The target was a DED domain-containing protein from Bacilli. Its binding site was a mostly helical surface, where hydrophobic residues such as I46, L57 and M97 lay alongside the polar E54 and Q93.

Target sequence: MANLKRNMIELVTDVKEGELVTKKYLTPPFIPLTVVYTAIDLISEIEKENKASEKDLIDKLIDFVAKDLYKEQFSKDELINGLHAPDAIGVLQAQIMFIAQGQQSDETKKFLEKKN

Starting nanobody: QVQLQESGGGLVQAGGSLRLSCAASGTISIINDRGWYRQAPGKQREWVAGISSGGTTLYADFVKGRFTISRDNAKNTVFLQMNSLKPEDTAVYYCNRVLLLLKVPVGPWGKGTQVTVSS

Structure prediction before any mutation:
């Protein structure tokens, strides 16, 4: 069990002379099944007909990723401001797919290979 | 909120083709992935195909290359080209906003567009 699956998220912290300054975070080394239950509840809530607003949906994705998945290694504000807007919804979905199916991103695989 | 309207359905013989349209109107939407679902009488609504804002596509297994989803972002319209139609494809077809990777519809359902394939 020492090498449990982890996922990575890369957040922008600054832009200097057209260059991105980023920080990479890994999911905790152990993720309990309760996080999967939280993800299932989130998906069920999103699937309800007559959803009120897109902002509420996005806020729920943000809350899950920052609080439940990454255990506040970064704040909600750092996540919101660190995701490139055209990619943000896809990145958030991929984090939830990791919990549901264990699918690591290619960037995560490359990052973990370098650490070894 | 974005409103979606389906069109392009009709009656066609088996082996024929139809092109469905999903036109978006209303305010700016942050969730720009789109998906098609269908519902035959007495059956549950089922996923057919989806497309991301960037053009990435996903298809249900039963499509088997017969349908092609595409989008024209300038017209805020998504299309479903349906070829080699079979009587089993007879259903009301709906489009929706979707979290594409999760295949989760996120908006209200419209009236849909009827596709009827005669043998």
């Amino acid at each position: 069990m020492a090498n449990l699956k982890r996922n990575m998220i890369e957040l922008v912290t600054d832009v200097k002379e057209g260059e991105l300054v980023t920080k990479k975070y890994l999911t905790p080394p152990f993720i309990p099944l309760t996080v999967v239950y939280t993800a299932i509840d989130l998906i069920s809530e999103i699937e309800k007909e007559n959803k009120a607003s897109e902002k509420d949906l996005i806020d729920k994705l943000i809350d899950f990723v920052a609080k439940d998945l990454y255990k506040e290694q970064f704040s909600k504000d750092e996540l919101i401001n660190g995701l490139h807007a055209p990619d943000a919804i896809g990145v958030l979905q991929a984090q939830i797919m990791f919990i549901a199916q264990g699918q690591q991103s290619d960037e995560t695989k490359k990052f973990l290979e370098k650490k070894n | 909120q974005v409103q979606l309207q389906e069109s392009g359905g009709g009656l066609v013989q088996a082996g024929g083709s139809l092109r469905l349209s999903c036109a978006a109107s209303g305010t700016i939407s942050i969730i720009n992935d789109r998906g098609w679902y269908r519902q035959a009488p007495g059956k549950q609504r089922e996923w057919v195909a989806g497309i991301s804002s960037g053009g990435t596509t996903l298809y249900a297994d039963f499509v088997k290359g017969r349908f092609t989803i595409s989008r024209d972002n300038a017209k805020n319209t998504v299309f479903l080209q349906m070829n080699s139609l079979k009587p089993e494809d007879t259903a009301v077809y709906y489009c929706n906003r979707v979290l594409l990777l999760l295949k989760v519809p996120v908006g209200p359902w419209g009236k849909g567009t009827q596709v009827t394939v005669s043998s």

All structures and outcomes here were computed from predicted interfaces, not measured. Numbering is sequential along each chain, with no antibody scheme.

Initially, the binder's S29 and I30 in CDR1 hydrogen-bonded to target E54, which also formed a salt bridge with R97 in CDR3. The backbone of binder residues 100 to 102 hydrogen-bonded to target Q93, surrounded by CDR3 leucines and valines.

## Design 1: positions 102 and 106

The variant with L to Q at position 102 and V to Y at position 106 was predicted to bind far less tightly than the starting sequence. Binder L102 had rested against target Q93, I96 and M97, and V106 against target L57. No reliable pose emerged, but glutamine may have been too polar for its patch, or tyrosine too bulky.

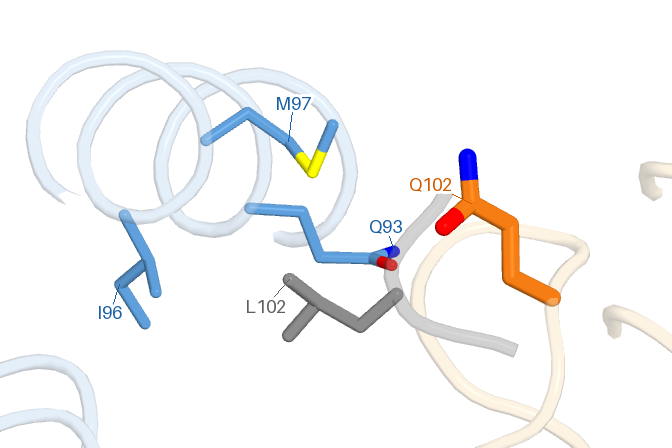
L to Q at position 102, overlaid on the earlier pose, with the old side chain gray, the new orange, and target Q93, I96 and M97 blue. Dashes in these pictures mark polar contacts in a single prediction; the text goes by what most predictions agree on, which may be fewer bonds.

## Design 2: positions 106 and 108

With V to I at position 106 and P to Q at position 108, predicted binding was enhanced. Isoleucine kept the contact with target L57, while glutamine settled against target N50, which proline had only grazed. Binder I31 also gained target I89, although I30 lost target I58. Either substitution could have helped, and both entered the parent sequence, the best design so far.

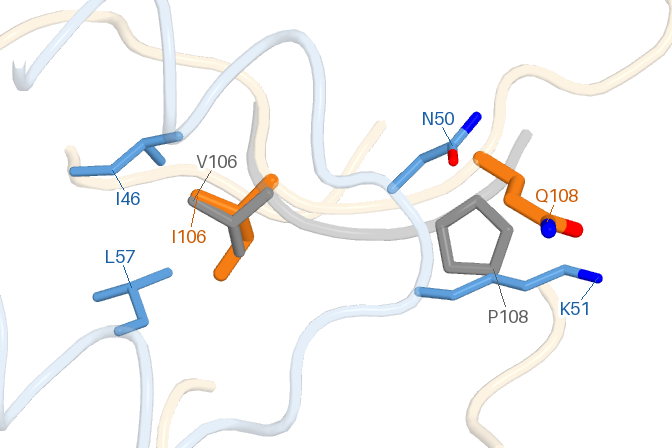
V to I at position 106 and P to Q at position 108, with target N50 and L57.

## Design 3: positions 99, 105 and 106

L to F at position 99, P to S at position 105 and I to P at position 106 produced tighter modelled binding than the parent sequence. Phenylalanine kept leucine's contacts with target I46, L57 and Q93 and added I58, L61 and I89, suggesting that the ring filled this hydrophobic area better. Serine only brushed target E47, where proline had packed, and the new P106 retained target L57. All three were carried forward, their individual contributions unresolved.

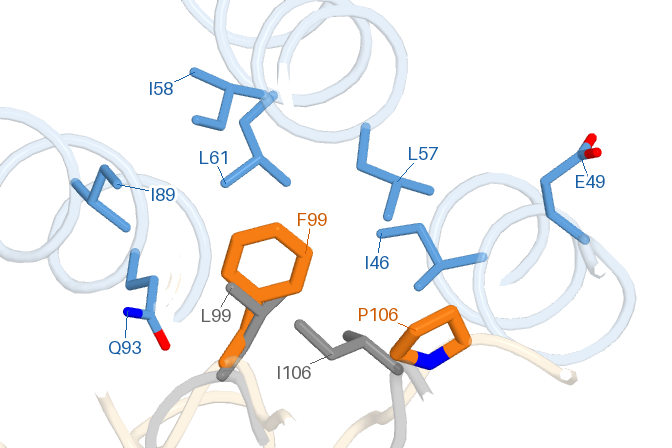
L to F at position 99 and I to P at position 106, with target L57, I58, L61 and I89.

## Design 4: positions 99, 100 and 101

The variant with F to I at position 99, L to V at position 100 and L to F at position 101 was predicted to bind far less tightly. It could not be placed reliably. Isoleucine probably lacked the reach of F99, and a ring at 101 may have fitted poorly where leucine met target Q93 and A94.

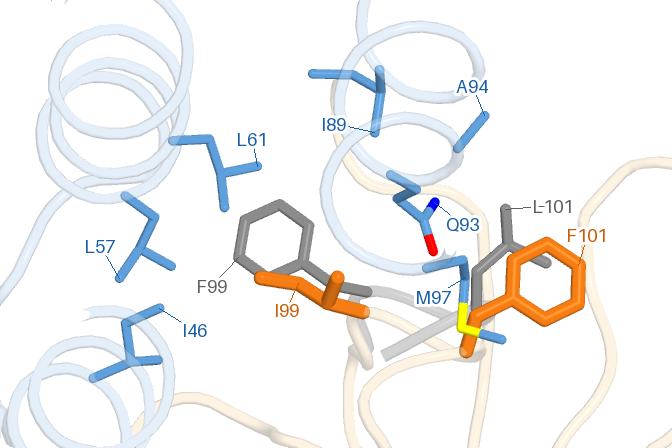
F to I at position 99 and L to F at position 101, with target L57, Q93 and A94.

## Design 5: positions 31, 104, 105 and 107

With I to R at position 31, V to L at position 104, S to H at position 105 and G to K at position 107, computed binding was greatly diminished. No dependable complex resulted. Arginine put a charge where isoleucine had touched target L57, and losing glycine may have disturbed its backbone hydrogen bonds to target E47 and E49.

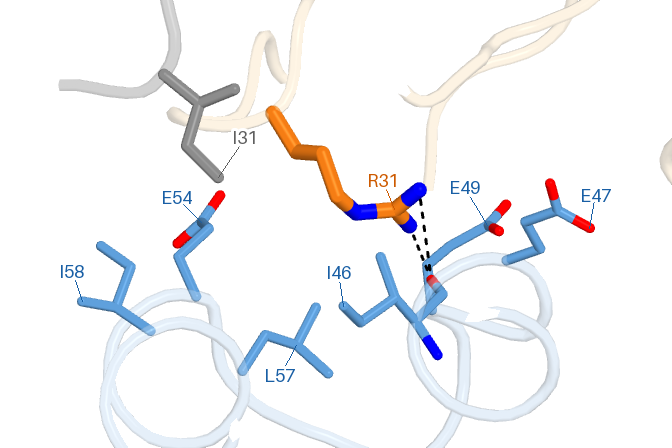
I to R at position 31, with target E54, L57 and I58.

## Design 6: positions 101 and 104

L to M at position 101 and V to G at position 104 produced much looser predicted binding, with an uncertain pose. Binder V104 had covered target I43, I46 and E47. Glycine offered no side chain to do so and probably made the loop floppier, though methionine could also have contributed.

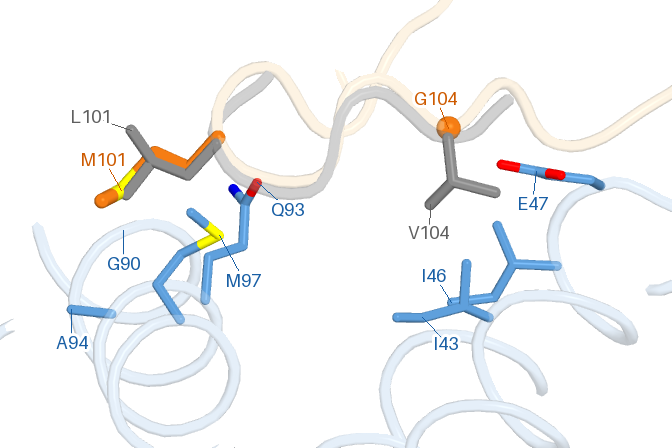
L to M at position 101 and V to G at position 104, with target I43, I46 and A94.

## Design 7: positions 29, 31, 101 and 102

The variant with S to Y at position 29, I to V at position 31, L to F at position 101 and L to I at position 102 was expected to bind far less tightly. Without a settled pose, the cause was unclear. Tyrosine may have broken serine's hydrogen bond to target E54, while the other substitutions reshaped side chains already packed against the target.

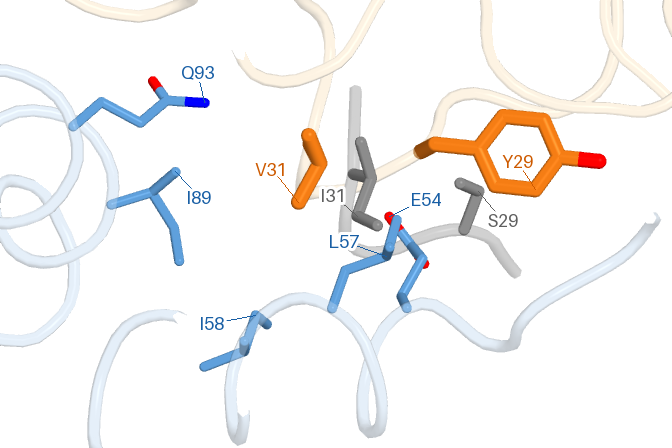
I to V at position 31 and S to Y at position 29, with target E54 and L57.

## Design 8: positions 99 and 105

With F to H at position 99 and S to L at position 105, modelled binding was sharply diminished, and no convincing pose remained. Binder S105 had been peripheral, so suspicion fell mainly on histidine, whose polar ring seemed poorly suited to target I46, L57, L61 and I89.

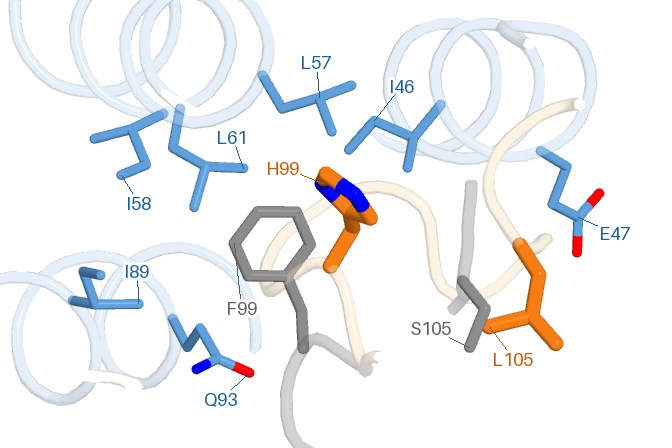
F to H at position 99 and S to L at position 105, overlaid on the earlier pose with target I46, E47 and L61.

## Design 9: positions 99 and 106

F to L at position 99 and P to V at position 106, compared with the parent sequence, produced far looser predicted binding. Both restored starting residues. Leucine lost target I58, L61 and I89, while valine kept target L57. Binder V104 also lost target I43, and G107 its backbone bonds to target E47 and E49. This supported a role for the ring, although proline may have helped by shaping the loop.

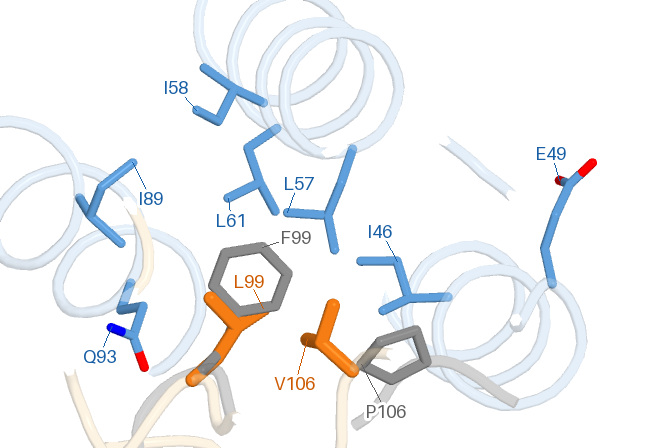
F to L at position 99 and P to V at position 106, with target L57, I58, L61 and I89.

## Design 10: positions 31, 33, 100 and 102

The variant with I to V at position 31, D to Y at position 33, L to Y at position 100 and L to V at position 102 was predicted to bind much less tightly. Its placement was unreliable. The shorter valines may have fallen short of target L57 and the I96/M97 patch, while the tyrosines added bulk near target Q93.

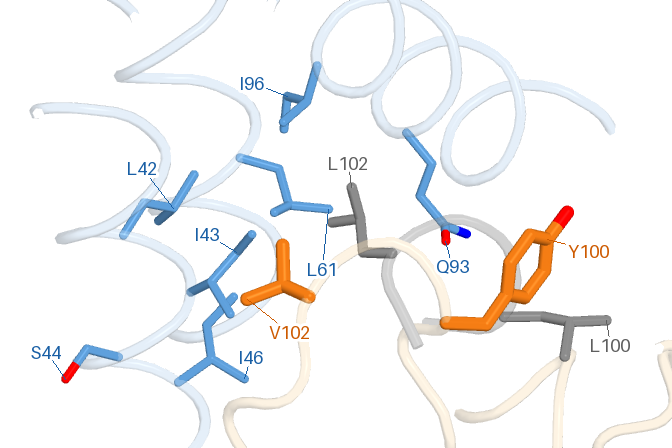
L to V at position 102 and L to Y at position 100, overlaid on the earlier pose with target Q93 and I96.

## Design 11: positions 30, 101 and 102

With I to L at position 30, L to P at position 101 and L to I at position 102, computed binding fell steeply, leaving no trustworthy pose. Proline lacks a backbone NH, so it plausibly disrupted the stretch that hydrogen-bonded to target Q93, though it was not tested alone.

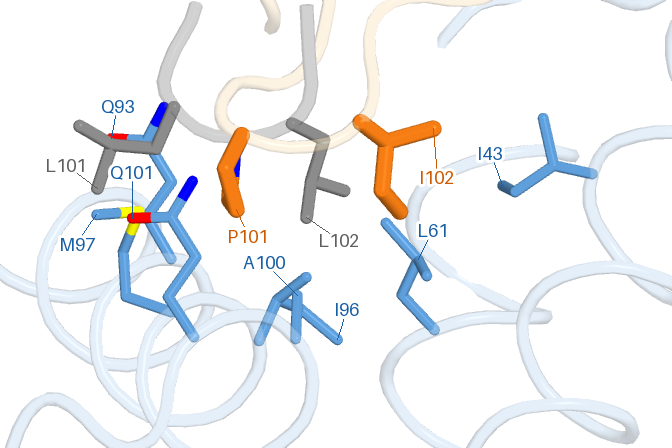
L to I at position 102 and L to P at position 101, with target Q93, I96 and M97.

## Design 12: positions 33, 97 and 106

D to Y at position 33, R to Y at position 97 and P to R at position 106 produced much looser modelled binding and no clear pose. Tyrosine could not replace the salt bridge from binder R97 to target E54, and the new arginine probably suited target L57 poorly.

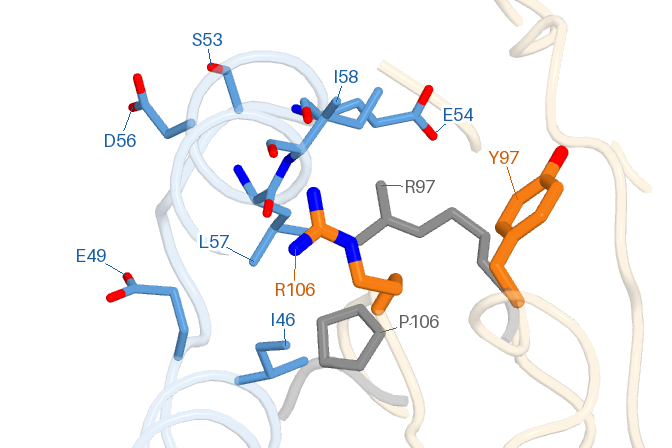
P to R at position 106 and R to Y at position 97, overlaid on the earlier pose with target E54 and L57.

## Design 13: positions 31 and 99

The variant with I to R at position 31 and F to L at position 99 was predicted to bind far less tightly. It found no dependable orientation. Both original residues had touched target L57, so adding charge and removing the ring probably weakened the same hydrophobic patch.

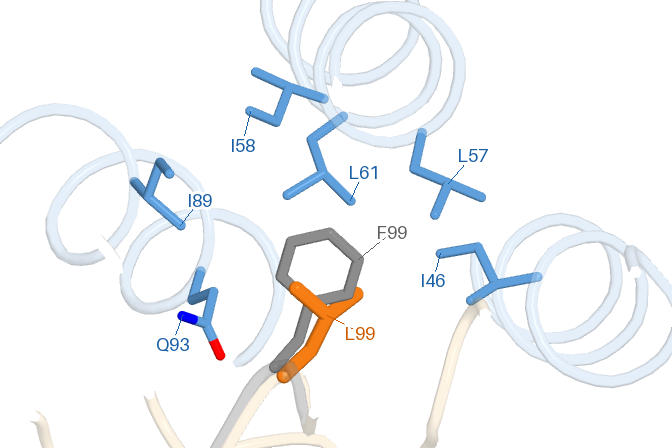
F to L at position 99, overlaid on the earlier pose with target L57, L61 and I89.

## Design 14: positions 30, 97 and 101

With I to R at position 30, R to Y at position 97 and L to V at position 101, expected binding was greatly diminished, and the pose was unresolved. Possible costs included the salt bridge to target E54 and packing against target I58 and A94. Arginine at 30 did not rescue the combination.

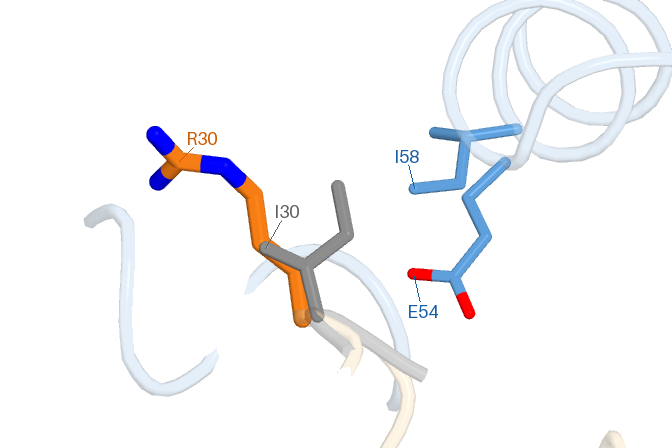
I to R at position 30, overlaid on the earlier pose with target E54 and I58.

## Design 15: positions 31 and 100

I to H at position 31 and L to Y at position 100 produced looser predicted binding. Both positions kept their backbone hydrogen bonds, but histidine traded target L57 for I89. Binder R97 also lost its salt bridge to target E54, an indirect change that may explain the decline.

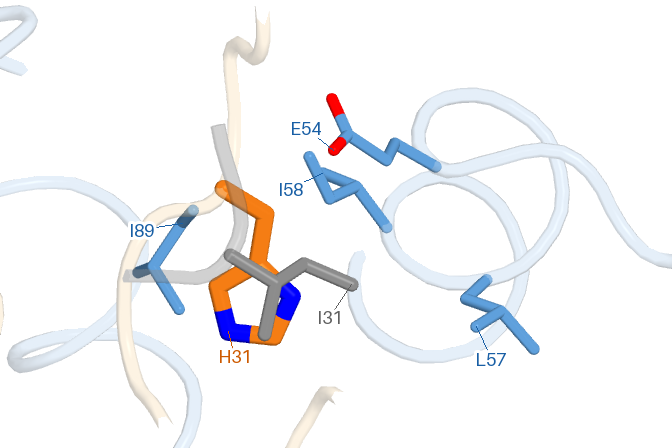
I to H at position 31, with target E54, L57 and I89.

## Design 16: positions 28, 31, 100 and 108

The variant with I to E at position 28, I to L at position 31, L to V at position 100 and Q to P at position 108 was predicted to bind more tightly than the parent sequence. Binder E28 made no lasting contact, and L31 and V100 kept their backbone bonds. However, L31 lost target L57, P108 only grazed target N50, and G107 lost its bond to target E47. The contacts did not explain the gain, but all four substitutions were kept.

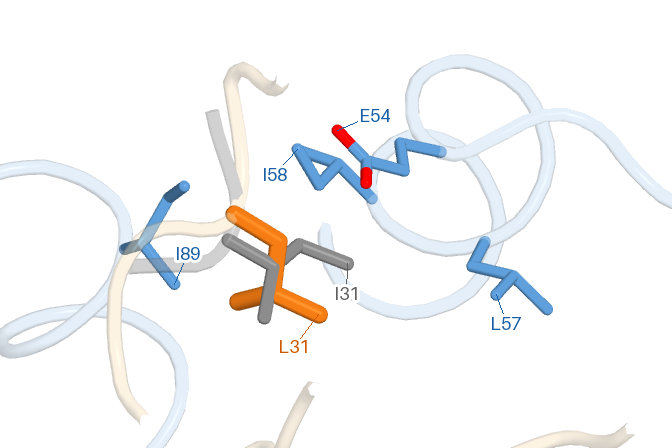
I to L at position 31, with target E54, L57 and I58.

## The resulting binder

Design 16 was the best overall, with a well-defined modelled interface and far better predicted binding than the start.

Final sequence: QVQLQESGGGLVQAGGSLRLSCAASGTESILNDRGWYRQAPGKQREWVAGISSGGTTLYADFVKGRFTISRDNAKNTVFLQMNSLKPEDTAVYYCNRVFVLLKVSPGPWGKGTQVTVSS

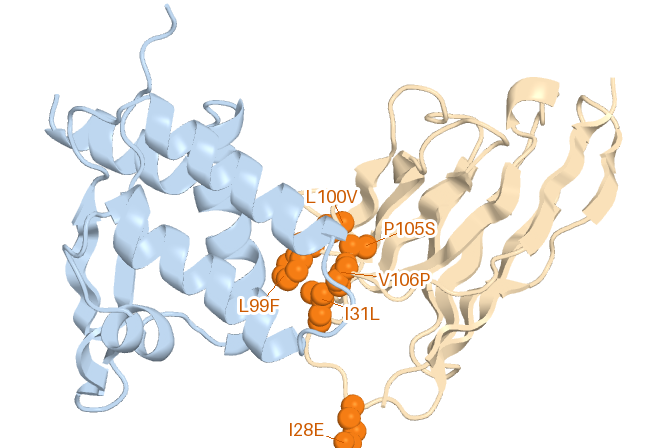
The whole final complex, with the target pale blue, the binder pale orange and side chains differing from the start as orange spheres.

The predictions favored a large nonpolar ring at binder position 99, where phenylalanine spanned target I46, L57, I58, L61 and I89. Around it they favored aliphatic L101, L102 and V104, with P106 against target L57 and G107 bonding to the backbone of target E49.

They also favored two polar anchors. Target E54 took a salt bridge from binder R97 and hydrogen bonds from S29 and the backbone at 30 and 31, where aliphatic side chains did best. Target Q93 bonded to the binder backbone from 100 to 102, with leucine or valine acceptable at 100.

Designs fared poorly with smaller or more polar residues at 99 or 102, arginine at 30, 31 or 106, tyrosine at 97, proline at 101 or glycine at 104. Since substitutions always came in groups, these were inferred liabilities, none established alone.